Editing an antibody against a YCII-related protein

The starting design is an antibody Fv modelled against a largely helical patch of a YCII-related domain-containing protein from Actinomycetes.

Target: MSKTAAMAVFVVTYSYTADAEHRSAVRPVHREWLGTLPNLLVSGPTDADGAVLVFEGASAAEVDATVDQDPFVTDGSIVAERRTVGWTVVGGSLKDAFPTA

Starting design: VH: EVQLQESGPSLVKPSQTLSLTCSVTGDSITFAKRSWIRKFPGNKLEYMGYILSETYLYYHPSLKSRISITRDTSKNQYYLQLNSVTTEDTATYYCASGIISVWGAGTTVTVSS VL: DIVLTQSPATLSVTPGDSVSLSCRASQSVGRNLHWYQQKSHESPRLLIKYTSSLLSGIPSRFSGSGSGTDFTLSINSVETEDFGMYFCQQPNSRLTTFGGGTKLEIK

Heavy- and light-chain residues carry the prefixes H: and L:, target residues carry none, and numbering is sequential along each chain. The heavy chain lies along the helix from H22 to E32 and reaches D75, while the light chain meets D19, D68 and the stretch from G76 to E81. All structures and outcomes here are computed, and none has been measured. Each variant is compared with the baseline, the best design so far.

Variant 1. Can lysine stand in for arginine in L:R94K? Prediction: affinity is far lower. In the baseline, L:R94 forms salt bridges with D19 and E21. Lysine keeps the charge but may not reproduce the reach of arginine's broad tip. The variant cannot be placed reliably, so the cause is uncertain.

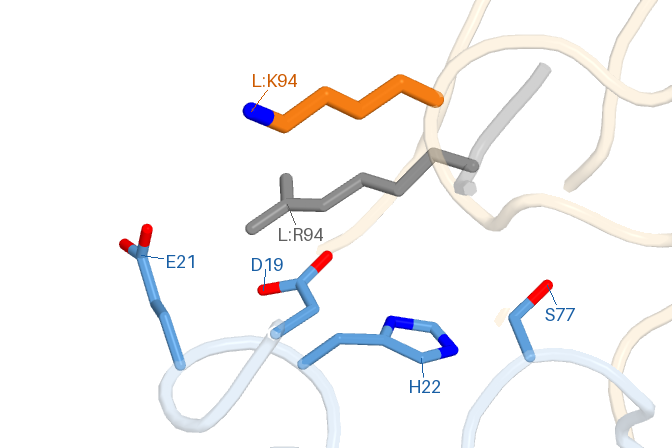
L:R94K on the baseline pose near D19, E21, H22 and S77, with old side chains gray, new ones orange and target residues blue. Each close-up shows one of several predicted models, with close polar atoms joined by dashes; a bond that most other predictions lack is treated as absent in the text.

Variant 2. What does L:P91H do in the third light-chain loop? Prediction: affinity is higher. Proline rested against G76, and histidine keeps that contact while also touching T74 and hydrogen-bonding to its backbone, a likely source of the gain. The pose shifts: H:F31 reaches W33 and T36, and H:K33 trades its D75 salt bridge for a bond to the T74 backbone. This becomes the baseline.

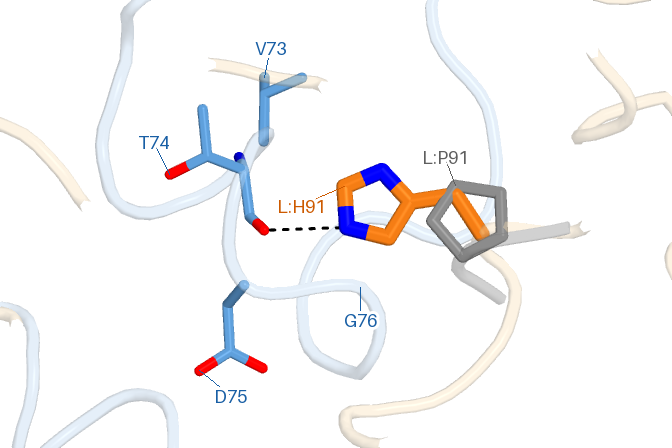
L:P91H beside V73, T74, D75 and G76, with the old binder laid onto the new pose.

Variant 3. How does H:K33L fare? Prediction: the edit is computed to be strongly unfavorable. Lysine lay against T74 and bonded to its backbone, whereas leucine cannot donate that bond and only grazes H22 and D75. Losing hold of T74 altogether may be the cost in this setting.

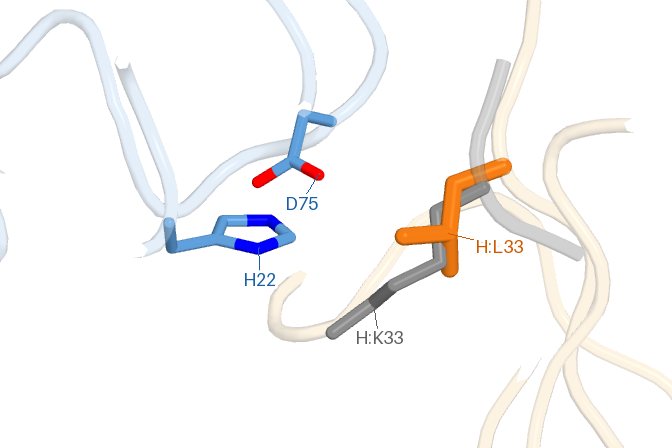
H:K33L near H22 and D75, with the old binder laid onto the new pose.

Variant 4. What follows from H:F31Y + H:Y50F + L:N32L? Prediction: affinity falls steeply. The edits add a hydroxyl to the ring lying against E32, W33 and T36, remove the hydroxyl suited to H:Y50's bond with D75, and put a nonpolar side chain near A80. No dependable pose emerges, and no single edit can be blamed.

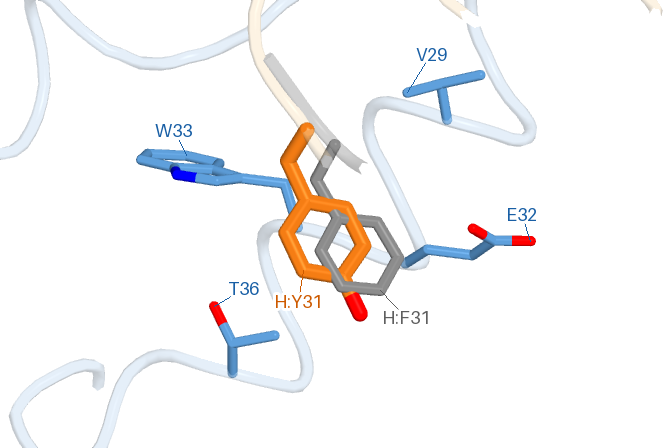
H:F31Y beside V29, E32, W33 and T36.

Variant 5. And H:Y50F + L:K49N + L:R94W? Prediction: the combination is highly unfavorable. It removes the groups behind H:Y50's hydrogen bond to D75, L:K49's salt bridge with D68 and L:R94's hydrogen bond to H22. Losing positive charges against an acidic surface plausibly hurts, but the variant's placement is too uncertain to tell.

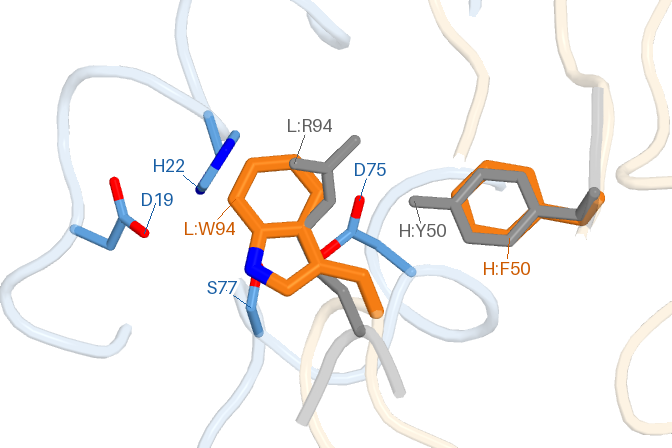
L:R94W and H:Y50F on the baseline pose near D19, H22, D75 and S77.

Variant 6. Does another polar side chain serve in L:H91Q? Prediction: affinity is much lower. Glutamine keeps the G76 contact but neither touches T74 nor bonds to its backbone, and L:R94 loses its bond to H22. The shape of histidine's ring seems to matter as well as its polarity.

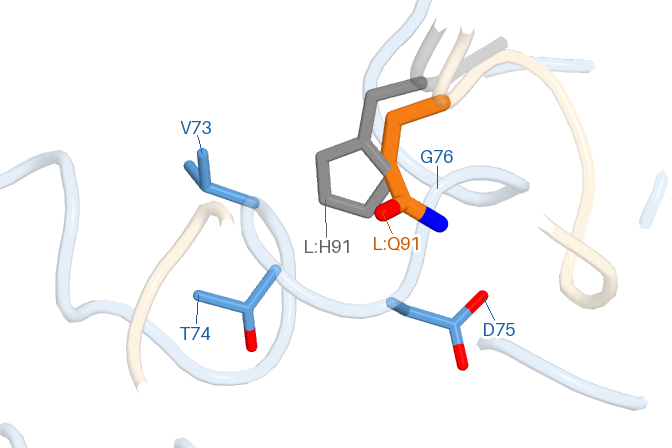
L:H91Q beside V73, T74, D75 and G76.

Variant 7. What happens with H:T30P? Prediction: affinity is essentially unchanged. Threonine had no lasting target contact, and proline merely brushes E32, as befits a peripheral position. L:N32 gains a bond to the A80 backbone without evident benefit, and the baseline stays.

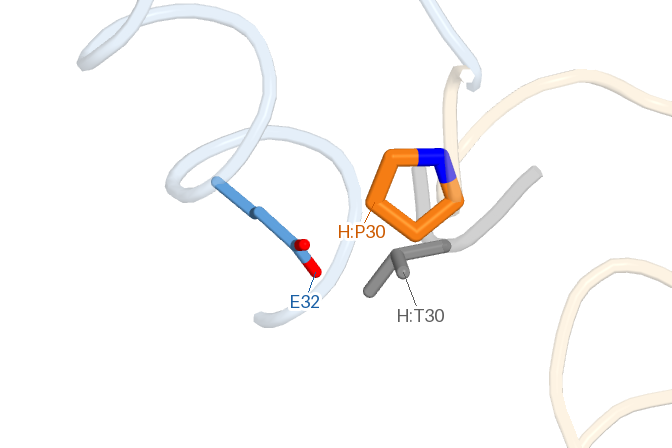
H:T30P near E32.

Variant 8. How does the target receive H:F31Y + H:L52T + H:Y56K? Prediction: a large drop in affinity. In the baseline, H:L52 covers V26, V29 and P71, while H:Y56 covers H22, A25 and V26 and bonds to D75. Threonine and lysine may suit this mostly nonpolar face poorly, although the added hydroxyl at H:31 could contribute, and there is no trustworthy pose to check.

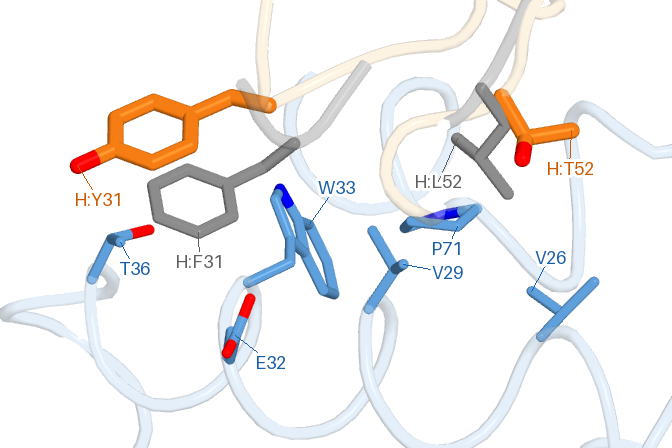
H:F31Y and H:L52T on the baseline pose near V26, V29, E32, W33, T36 and P71.

Variant 9. Does a longer side chain matter in L:S53Q? Prediction: the edit is about neutral. Serine made no steady contact, and glutamine only skims D64. L:K49 stops resting against D68, apparently at little cost. The edit is not kept.

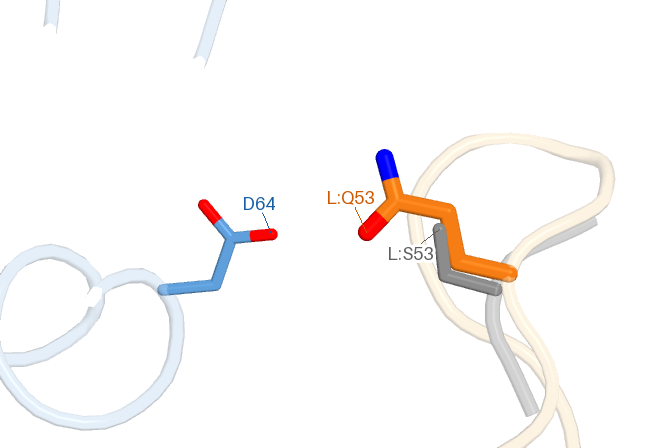
L:S53Q near D64.

Variant 10. What comes of H:T30P + H:Y56L + L:N92R? Prediction: the set is computed to be favorable. H:L56 keeps tyrosine's nonpolar contacts with A25 and V26 but gives up H22 and D75. L:R92 settles against A80, where asparagine only grazed G76. Elsewhere, H:F31 gains P71 and H:L52 loses V26. Since H:T30P alone was neutral, the other edits probably matter more, though their shares are unknown. All three enter the baseline.

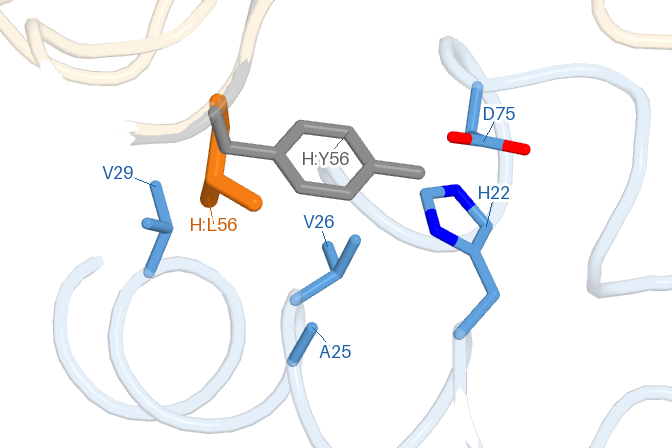
H:Y56L beside H22, A25, V26, V29 and D75.

Variant 11. Is there a place for an aromatic ring in L:N32Y? Prediction: affinity is far lower. Asparagine touched V79 and A80 lightly, while tyrosine bonds to both backbones and presses against A80. L:K49 again loses its close fit with D68, but that was harmless in variant 9. The contacts do not explain this result.

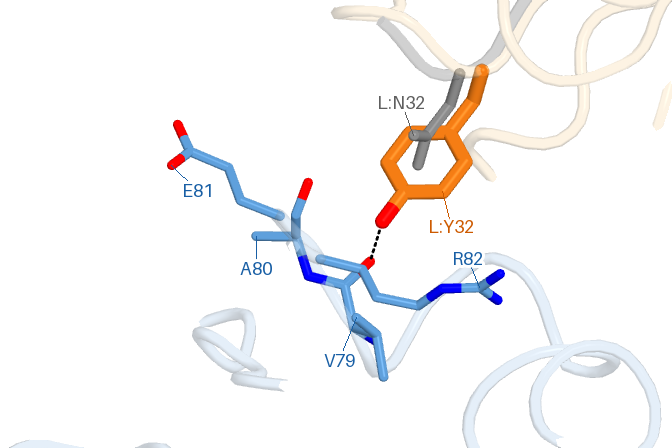
L:N32Y beside V79, A80, E81 and R82.

Variant 12. What about H:K33L + H:T55K + L:S53Q? Prediction: affinity holds about level. Leucine again lacks lysine's backbone bond, but this time it stays against T74. H:55 makes no steady contact before or after, and L:Q53 just reaches D64. The contrast with variant 3 suggests that leucine's fit depends on the surrounding residues. The baseline stands.

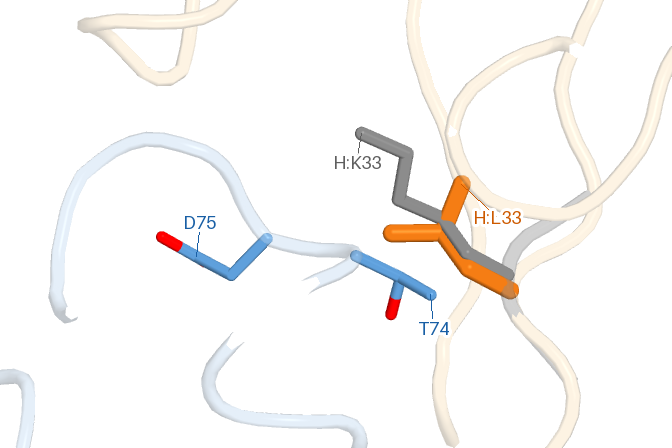
H:K33L beside T74 and D75.

Variant 13. And H:K33L + H:L57T + H:I100L? Prediction: affinity rises. H:L33 gives up the backbone bond and keeps the T74 contact, perhaps favored by threonine's methyl group. Neither H:57 nor H:100 has a steady target contact before or after, yet L:Y50 gains a hydrogen bond to R82. An indirect adjustment of the loops is possible, and no edit can take sole credit. All three are carried forward.

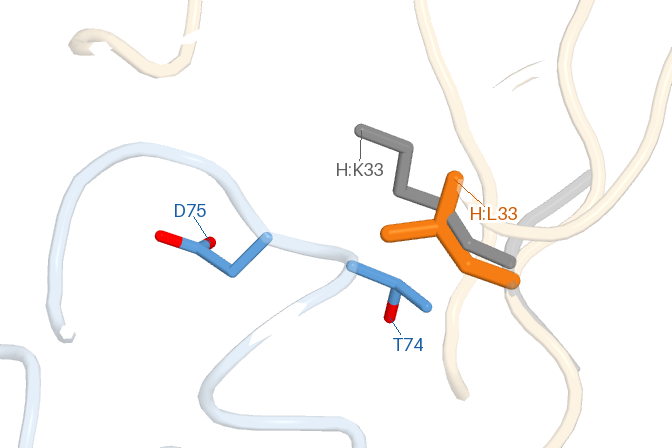
H:K33L with T74 and D75.

Variant 14. How does H:F31L + H:G98E + L:R94N turn out? Prediction: it is strongly unfavorable. H:L31 keeps E32 and W33 but misses T36 and P71, which phenylalanine covered. H:E98 brings a negative charge near D68, where glycine had only brushed T74. L:N94 loses the D19 salt bridge and loosens from H22 and D75. Any of these could contribute.

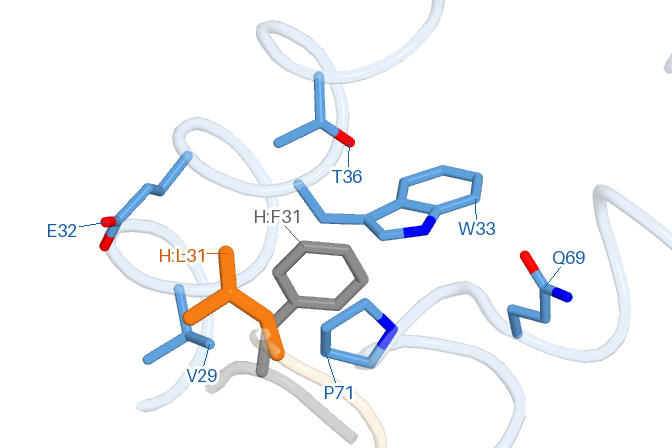
H:F31L among V29, E32, W33, T36, Q69 and P71.

Variant 15. What is the effect of H:F31W + H:I99N + L:K49H? Prediction: affinity is much lower. Tryptophan keeps all of phenylalanine's partners, but H:N99 loses isoleucine's close fit with D68 and T74, and L:H49 loses the D68 salt bridge. L:Y50 also lets go of R82. These losses seem to outweigh new contacts from L:H91 to D75 and L:R94 to S77, though tryptophan is not thereby cleared.

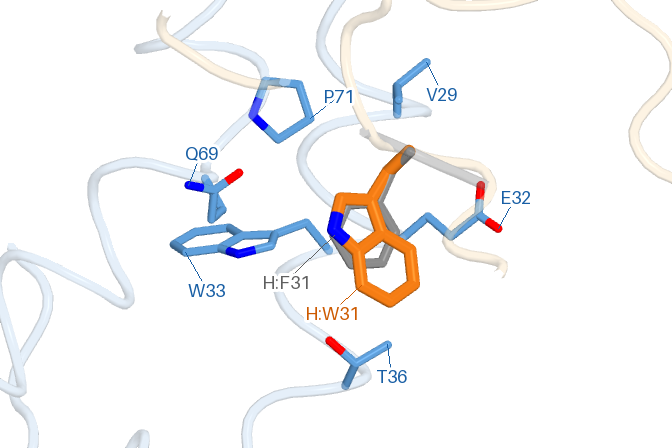
H:F31W among V29, E32, W33, T36, Q69 and P71.

Variant 16. Where does H:P30I + L:T51A + L:H91R lead? Prediction: the set is markedly unfavorable. L:R91 bonds to the backbones of V73 and T74 but lacks histidine's snug fit against T74 and G76. H:30 stays peripheral and L:51 stays out of contact. H:L33 gains D75, while H:F31 loses P71 and both L:N32 and L:R92 lose interactions with A80. Variant 6 makes the missing histidine a likely suspect, though it is not isolated here.

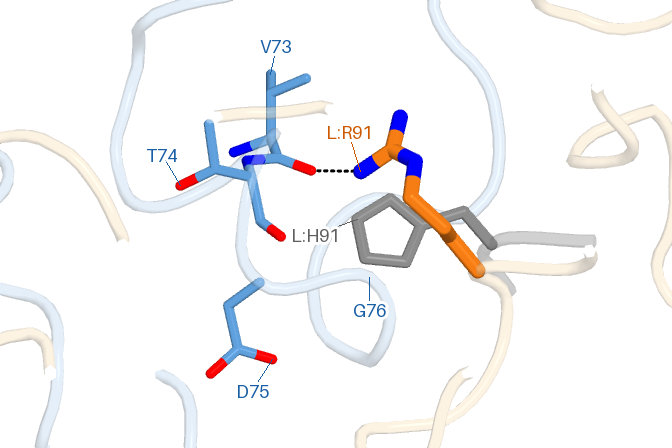
L:H91R beside V73, T74, D75 and G76.

The best design overall is variant 13, which carries H:T30P + H:K33L + H:Y56L + H:L57T + H:I100L + L:P91H + L:N92R. Its predicted affinity is far higher than that of the start, and its interface is modelled with confidence.

Final design: VH: EVQLQESGPSLVKPSQTLSLTCSVTGDSIPFALRSWIRKFPGNKLEYMGYILSETLTYYHPSLKSRISITRDTSKNQYYLQLNSVTTEDTATYYCASGILSVWGAGTTVTVSS VL: DIVLTQSPATLSVTPGDSVSLSCRASQSVGRNLHWYQQKSHESPRLLIKYTSSLLSGIPSRFSGSGSGTDFTLSINSVETEDFGMYFCQQHRSRLTTFGGGTKLEIK

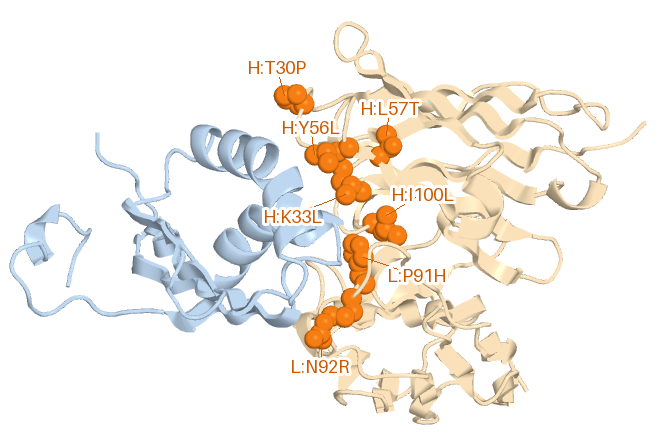
The whole final complex, with the target pale blue, the binder pale orange and side chains that differ from the start as orange spheres.

The predictions favor histidine at L:91, fitting against T74 and G76 while bonding to the T74 backbone. They also favor arginine at L:94 by D19, where even lysine falls short, and a small side chain such as asparagine at L:32 over tyrosine. Single edits support these choices.

Combined edits give weaker evidence for the rest. The helical face appears to want nonpolar cover: phenylalanine at H:31 over E32, W33, T36 and P71, and leucines at H:52 and H:56 over A25, V26, V29 and P71. T74 takes isoleucine at H:99 and, in suitable surroundings, leucine at H:33. The polar partners in the best design are H:Y50 for D75, L:K49 for D68 and L:Y50 for R82, with L:R92 resting on A80.

The predictions argue against removing the positive charges facing D19 and D68, adding acid near D68, or making the nonpolar contacts polar. Extra hydrogen bonds alone are no guarantee of higher predicted affinity.